# Mutating a minibinder against YyaQ

The starting design is a helical minibinder of 83 residues. It rests its third and fourth helices, and the loop before them, against a surface made mostly of loops on the bacterial protein YyaQ.

Target sequence: MNQREFLLTHAANQYGISPEYLWEKLPSYAVLRHNNVRAKWFALIANVPKIKLGLKGEGNVEIANFKCIPELVGVLRQDKNILPAYHMNKEHWITVVLDNGIPDDELCQFQLMEESYRLTER

Starting design: SEKEKREKSLAFLKRVQALVEAGNFEKVKEEVKALPKEDHSDEVIAVKIYLEELAIANGFDLSSEEHKKLLKFIAKKIKKLAQ

In silico complex, binder last:
């Protein structure tokens, strides 16, 4: 199971959230948003060219954007898999490169997606 | 405040809508670039992503059908945010 599928499965099982595909021309762009009245996004999963992220090599990579406490953005970006947010506000979001060595439990259960979910719930 | 954020988001979307209707994509690029650094509504973010990827894909060389779809997308976000 790749990490996109892991994140989508985790969101379905733990939050009851299914992805939304908002853009016809960007079919890989999956939005995870709360099903409460404010309906804020807590993740964006996308397949993007490495060059758009400043990464070496040809081809595309899977990413996930998560909201993060601004004070932690700089610390988290010291991890090789964590980049300045693509598309989102770089002061409040991070981009995580998927399928590149970051552990599954760091993505969801203990840190990244769960924290983004909590930060956007209100 | 959430009311102020909503009002700013609506103003941005309405300005972009008018520029897209006029075909003035140079000014559309300027509006997106000039967005404040603060966290924006999800509707603004969705429109920003669409515009950024259209600029990258073909420099806003839109067919009549693509132009209509972009306007419909923006209008939907304005309607949702105004509710």
């Amino acid at each position: 199971m790749n990490q996109r599928e892991f994140l989508l499965t985790h969101a379905a099982n733990q939050y009851g959230i299914s992805p939304e595909y908002l853009w016809e021309k960007l079919p890989s762009y999956a939005v995870l948003r709360h099903n409460n009245v404010r309906a804020k996004w807590f993740a964006l999963i996308a397949n993007v060219p490495k060059i758009k992220l400043g990464l070496k090599g040809e081809g595309n990579v899977e990413i996930a954007n998560f909201k993060c406490i601004p004070e932690l953005v700089g610390v988290l970006r010291q991890d090789k898999n964590i980049l300045p947010a693509y598309h989102m506000n770089k002061e409040h979001w991070i981009t995580v490169v998927l399928d590149n060595g970051i552990p599954d439990d760091e993505l969801c259960q203990f840190q990244l997606m769960e924290e983004s979910y909590r930060l956007t719930e209100r | 405040s959430e009311k102020e954020k909503r009002e700013k988001s609506l103003a941005f979307l309405k300005r972009v809508q008018a520029l897209v209707e006029a075909g003035n994509f140079e000014k559309v690029k300027e509006e997106v670039k000039a967005l404040p650094k603060e966290d924006h509504s999800d509707e603004v973010i969705a429109v920003k992503i669409y515009l950024e990827e259209l600029a990258i894909a073909n420099g806003f060389d839109l067919s009549s059908e693509e132009h209509k779809k972009l306007l419909k997308f923006i209008a939907k976000k304005i309607k949702k945010l105004a509710q």

Binder helix 3 lies across the target's Trp23, Trp41 and His87. The preceding loop reaches target Lys67 and Asn89, while helix 4 forms salt bridges with target Glu24 and Lys25.

All structures and binding effects here are computed, not measured. Each round mutates the template, meaning the best design so far.

## Round 1: Glu53→Trp and Phe73→Val

Problem: What happens when binder Glu53 becomes tryptophan and Phe73 becomes valine?

Solution: Predicted affinity is far lower, and no reliable binding pose emerges. In the template, Glu53 on helix 3 hydrogen-bonds to target Tyr86 and His87, and Phe73 on helix 4 rests on target Trp23. Losing either the carboxylate or the phenyl ring could be responsible.

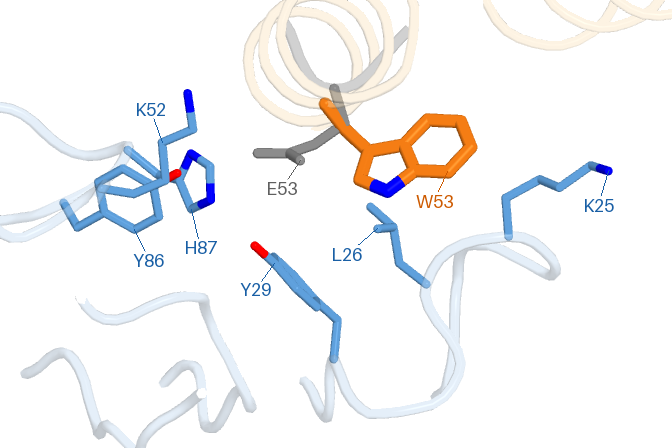
Glu53→Trp near target Tyr86 and His87, with the old side chain gray, the new one orange and target residues blue. These views use one predicted model apiece and draw its polar contacts as dashes; the text follows the consensus of the predictions, so the two can differ.

## Round 2: Glu38→Gln and Phe73→Tyr

Problem: How does the binder fare with glutamine at loop position 38 and tyrosine at 73?

Solution: The pair is predicted to be severely damaging, leaving the binder's placement uncertain. Glu38 bonds to target Asn89 through its backbone, which glutamine also offers, while tyrosine adds a hydroxyl to the ring beside target Trp23. The effects of the lost charge and the added hydroxyl cannot be separated.

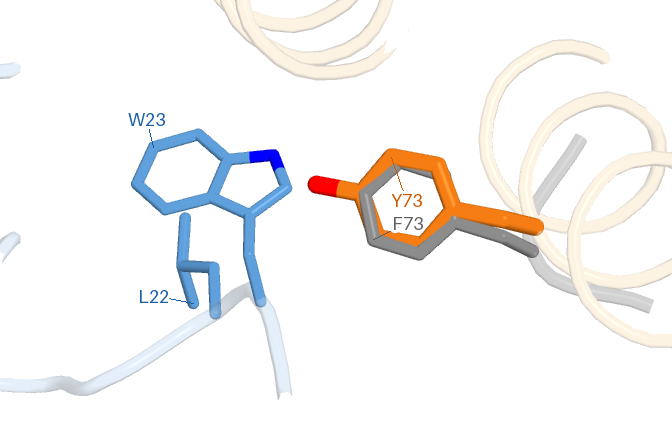
Phe73→Tyr beside target Leu22 and Trp23.

## Round 3: Lys80→Met

Problem: What does methionine do in place of Lys80 on binder helix 4?

Solution: It is predicted to be tolerated, with about the same affinity. Lysine sits near the like charge of target Arg33, which neutral methionine only grazes. Elsewhere, binder Glu53 loses its hydrogen bonds to target Tyr86 and His87, perhaps offsetting any relief from repulsion. The starting design remains the template.

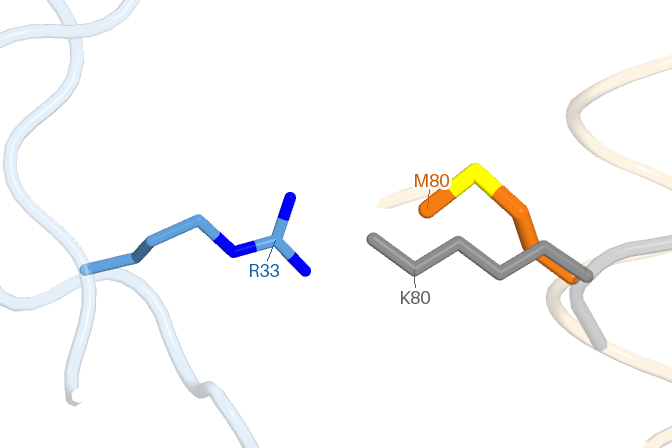
Lys80→Met near target Arg33.

## Round 4: Ile45→Gln and Glu53→Leu

Problem: What if binder helix 3 carries glutamine at 45 and leucine at 53?

Solution: Predicted affinity is much lower, with no dependable model of the complex. Glutamine puts a polar group where Ile45 lies against target Trp41, and leucine cannot make Glu53's hydrogen bonds. Either mismatch may account for the drop.

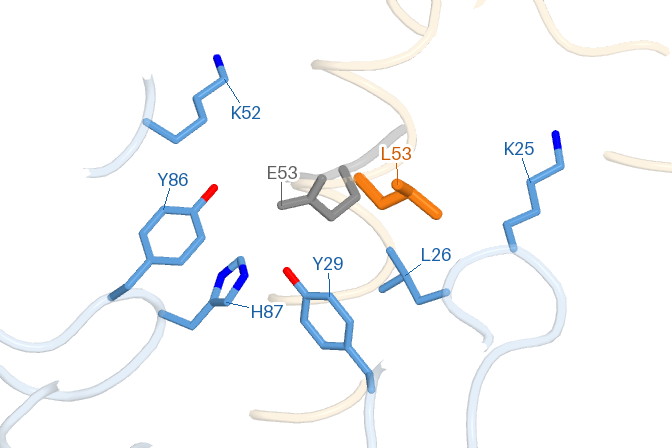
Glu53→Leu among target Leu26, Tyr86 and His87.

## Round 5: Glu53→Arg

Problem: What follows from changing binder Glu53 alone to arginine?

Solution: This is predicted to be highly damaging, and the binder finds no convincing pose. A long, positive side chain replaces a hydrogen-bond acceptor beside target Tyr86 and His87. The site probably prefers a carboxylate, which also fits the tryptophan and leucine variants.

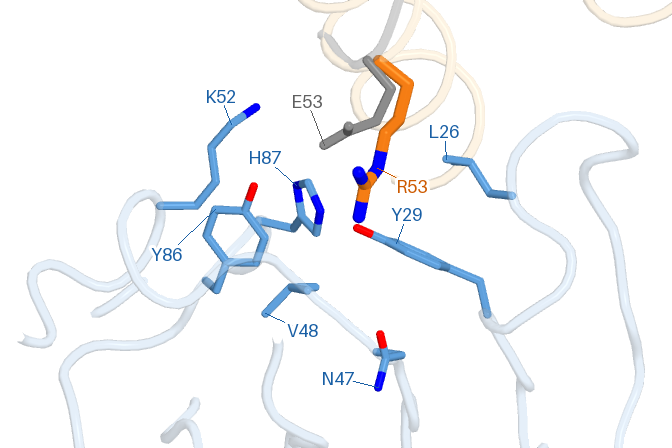
Glu53→Arg laid onto the template's pose, near target Tyr29, Tyr86 and His87.

## Round 6: Glu52→Val and Gly59→Asn

Problem: How do valine at 52 on helix 3 and asparagine at loop position 59 affect the binder?

Solution: Predicted affinity is higher, and both mutations enter the template. Val52 trades a hydrogen bond to target His87 for nonpolar contact, which may suit that ring better. Binder Phe73 also gains contact with target Leu22, while binder Lys37 loses its backbone bond to target Asn89. Position 59 has no lasting target contact in either form, but could influence its loop, so neither mutation earns sole credit.

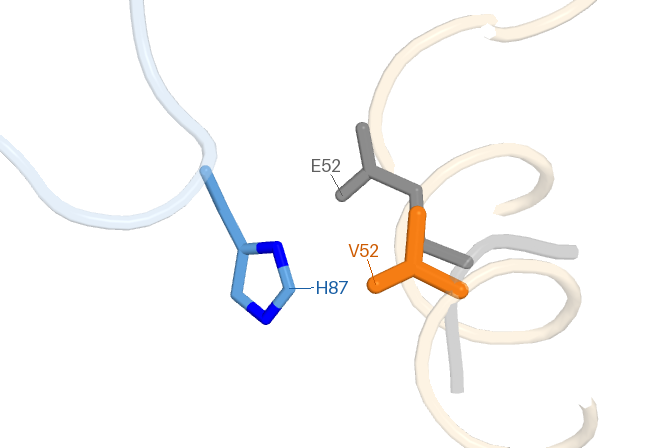
Glu52→Val beside target His87.

## Round 7: Glu53→Asp

Problem: What comes of shortening binder Glu53 to aspartate?

Solution: The mutation is predicted to be advantageous and is carried forward. Aspartate keeps the template's hydrogen bonds to target Tyr29, Tyr86 and His87, and now also nestles against both tyrosines. Binder Leu54 gains contact with target Leu26, although packing against target Lys25 and Lys52 is lost elsewhere. The same carboxylate on a shorter stem probably lets this part of the helix sit closer.

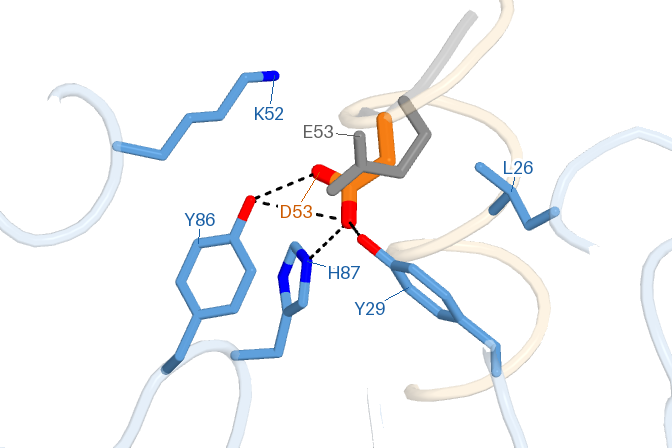
Glu53→Asp among target Tyr29, Tyr86 and His87.

## Round 8: Ile45→Val

Problem: What is the effect of trimming binder Ile45 to valine?

Solution: Predicted affinity is higher, making this the new template. Valine touches target Trp41 and Met88 as isoleucine does. Binder Glu38 gains a backbone bond to target Asn89, and binder Lys77 no longer sits near the like charge of target Arg33. The smaller nonpolar side chain may let the binder settle more comfortably.

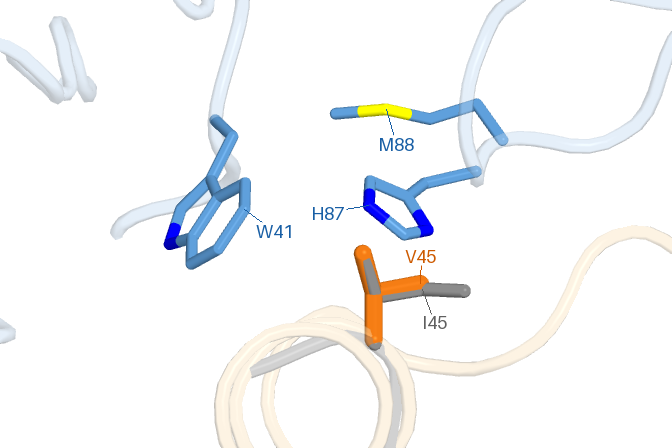
Ile45→Val beside target Trp41, His87 and Met88.

## Round 9: Phe73→Asn

Problem: How does asparagine compare with phenylalanine at binder position 73?

Solution: Predicted affinity is far lower, and the pose becomes uncertain. Phe73 covers target Leu22 and Trp23, a nonpolar patch that a small amide probably matches poorly. The earlier valine and tyrosine variants are consistent with a preference for phenylalanine, though each carries a second mutation.

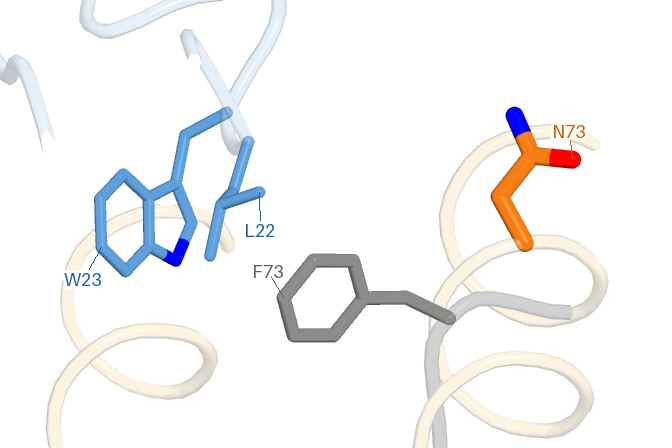
Phe73→Asn laid onto the template's pose, beside target Leu22 and Trp23.

## Round 10: Lys69→Glu

Problem: What happens when Lys69 on binder helix 4 becomes glutamate?

Solution: The reversal is predicted to be strongly damaging. A salt bridge with target Glu24 gives way to neighboring negative charges, which likely repel. Hydrogen bonds from binder Asp39 to target Trp93 and from binder Asp53 to target Tyr29 also disappear.

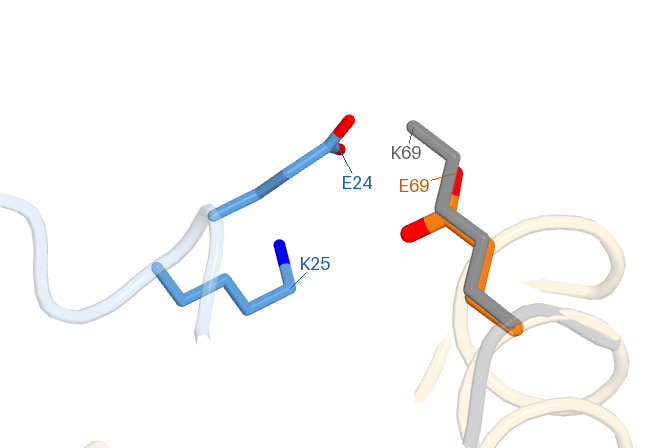
Lys69→Glu near target Glu24 and Lys25.

## Round 11: Lys48→Thr

Problem: What does threonine do in place of Lys48 on binder helix 3?

Solution: It gives much lower predicted affinity and no trustworthy pose. Lysine hydrogen-bonds to the backbone of target His87. Threonine is probably too short to reach, and is also less suited to helices.

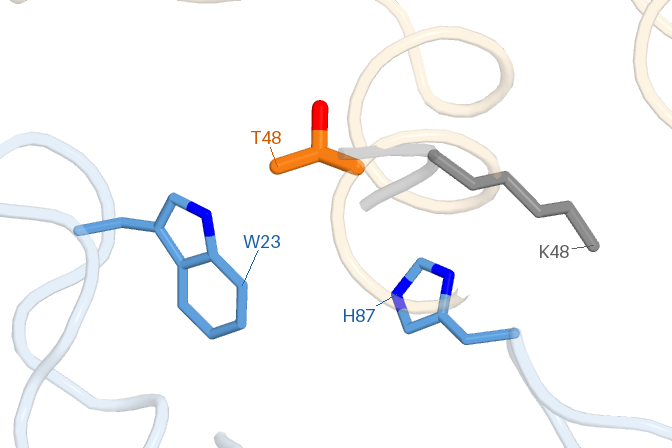
Lys48→Thr with target Trp23 and His87.

## Round 12: Glu38→Ala and Tyr50→Phe

Problem: What if the binder has alanine at loop position 38 and phenylalanine at 50 on helix 3?

Solution: Together they are predicted to be very damaging. Ala38 keeps the backbone bond to target Asn89, and Phe50 still leans on target Trp23. However, binder Val52 and Asp53 lose packing against target His87, as does Asp53 against target Tyr29. This suggests a shift of helix 3, which either mutation could cause.

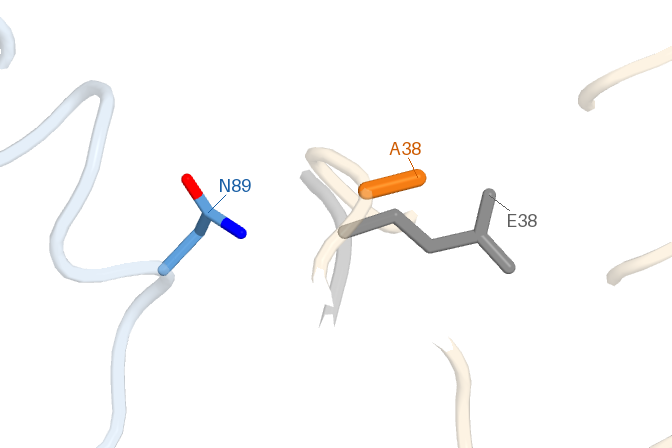
Glu38→Ala beside target Asn89.

## Round 13: Ala46→Met

Problem: How does the binder respond to methionine in place of Ala46 on helix 3?

Solution: Predicted affinity is far lower, with no well-defined complex. Alanine fits against target Trp41 while its backbone hydrogen-bonds to target Trp23. So close an approach probably leaves no room for methionine.

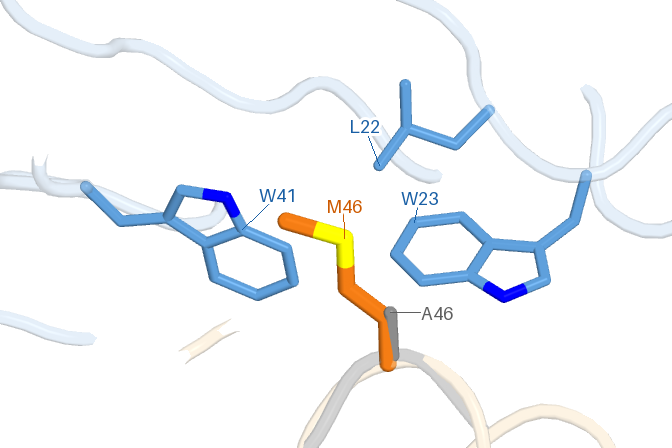
Ala46→Met laid onto the template's pose, near target Leu22, Trp23 and Trp41.

## Round 14: Glu38→Lys

Problem: What results from swapping the binder's Glu38 for lysine?

Solution: Predicted affinity is lower. The backbone bond to target Asn89 fades to a glancing contact, binder Asp39 loses its bond to target Trp93, and binder Phe73 leaves target Leu22. The side chain may help position the loop even though the backbone makes the contact.

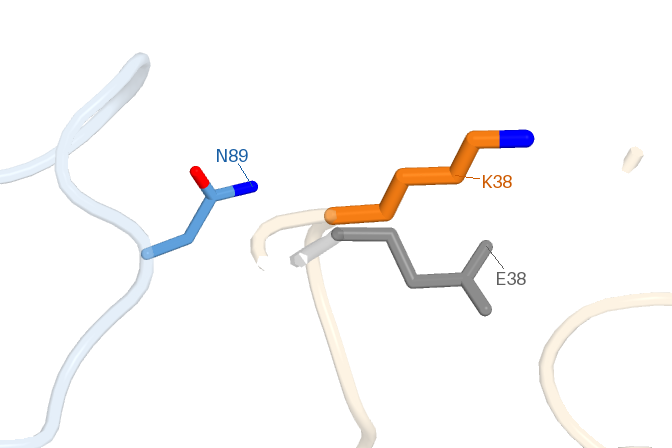
Glu38→Lys beside target Asn89.

## Round 15: Lys37→Leu

Problem: How does leucine fare in place of Lys37 in the same binder loop?

Solution: It is predicted to be severely damaging, and the binder cannot be placed reliably. Lys37 only brushes target Asn89, so its contacts do not explain the result.

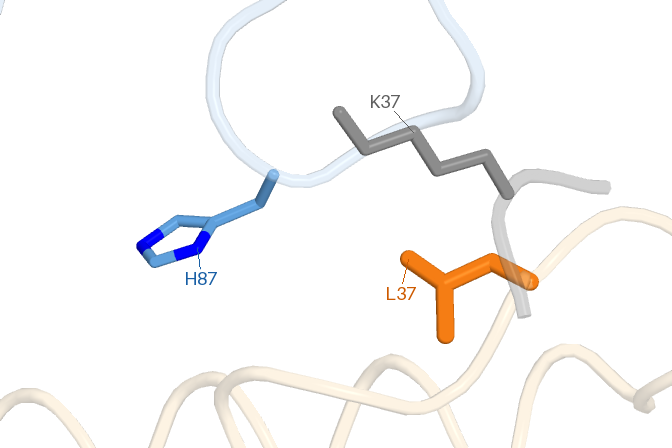
Lys37→Leu laid onto the template's pose, with target His87.

## Round 16: Asp39→Glu

Problem: What comes of lengthening binder loop residue Asp39 to glutamate?

Solution: The longer acid has lower predicted affinity. Both versions form a salt bridge with target Lys67, hydrogen-bond to target Trp93 and touch target Asn89 and His92. These unchanged contacts leave the decline unexplained, though a more flexible side chain may cost more to hold still.

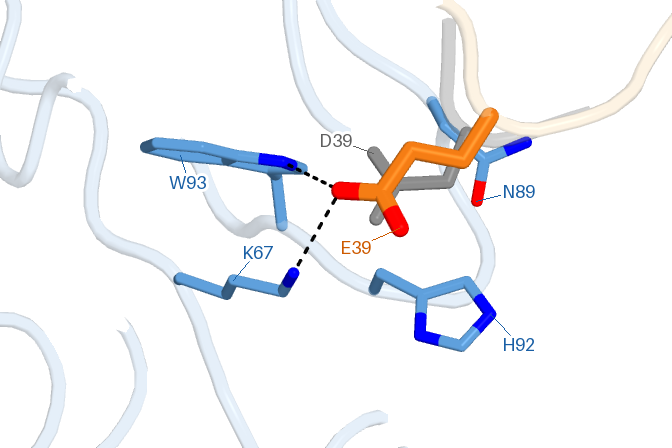
Asp39→Glu among target Lys67, Asn89, His92 and Trp93.

## Round 17: Asp39→Tyr and Leu54→Gly

Problem: What happens with tyrosine at binder position 39 and glycine at 54 on helix 3?

Solution: The combination is predicted to be highly damaging. Tyr39 keeps none of aspartate's contacts, including the salt bridge. Leu54 rests on target Lys25 and Leu26, whereas glycine scarcely reaches Leu26 and may loosen the helix. Either loss could matter.

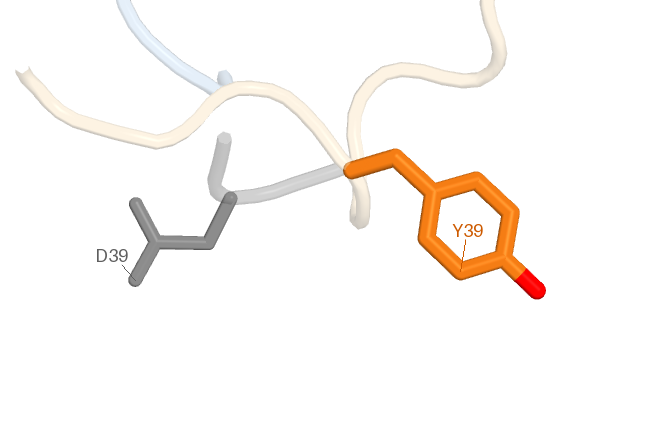
Asp39→Tyr with the old binder laid onto the new pose and no target residue close enough to draw.

## Round 18: Ile49→Val

Problem: What is the effect of trimming Ile49 on binder helix 3 to valine?

Solution: Predicted affinity is much lower. Valine still touches target Trp23, Tyr29 and His87, while binder Lys77 returns to the vicinity of target Arg33. The contacts hardly explain so large a drop, but valine may underfill this aromatic pocket. The same substitution has the opposite outcome at position 45.

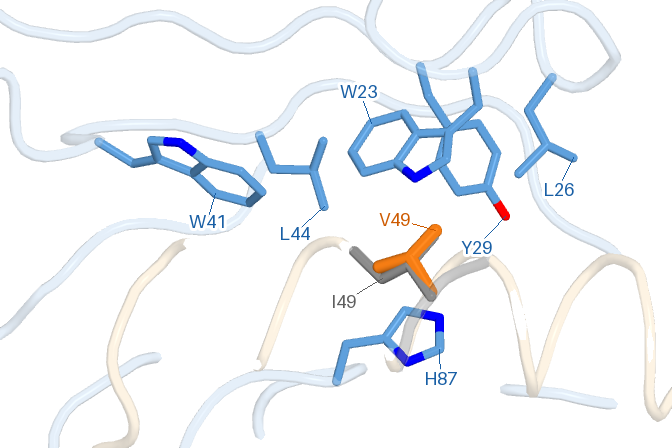
Ile49→Val among target Trp23, Tyr29 and His87.

## The final design and what YyaQ wants

The best design is the template from round 8, carrying Ile45→Val, Glu52→Val, Glu53→Asp and Gly59→Asn. Its predicted affinity is far higher than the starting design's, and its interface is modelled with confidence.

Final design: SEKEKREKSLAFLKRVQALVEAGNFEKVKEEVKALPKEDHSDEVVAVKIYLVDLAIANNFDLSSEEHKKLLKFIAKKIKKLAQ

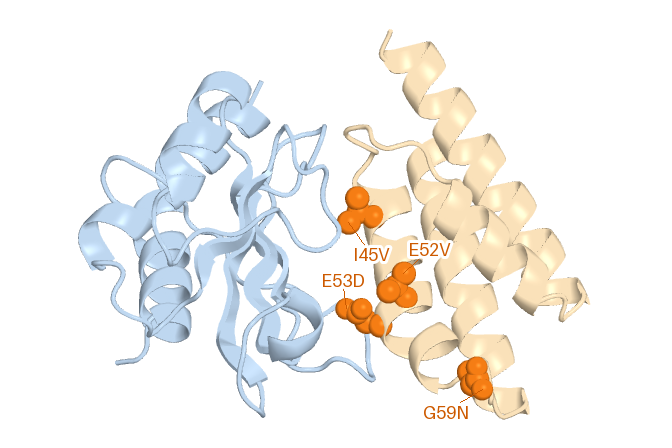
The final complex, with the target pale blue, the binder pale orange and side chains that differ from the start as orange spheres.

The predictions favor a helix 3 closely fitted to the target's aromatic residues: binder Val45 and a small Ala46 against target Trp41, a full-sized Ile49 among target Trp23, Tyr29 and His87, and a short acid at 53 bonding to target Tyr29, Tyr86 and His87. Binder Lys48 supplies the reach to the target's backbone. Binder Tyr50, Val52 and Leu54 add packing, though none is tested alone.

On either side, the predictions favor binder Asp39 facing target Lys67, a positive residue at binder position 69 facing target Glu24, and binder Phe73 over target Leu22 and Trp23. They also favor keeping the binder's Lys37 and Glu38, despite their sparse contacts. They argue against bulk at binder position 46, shorter side chains at 48 or 49, a small polar residue at 73, and reversed charges at 38, 53 or 69.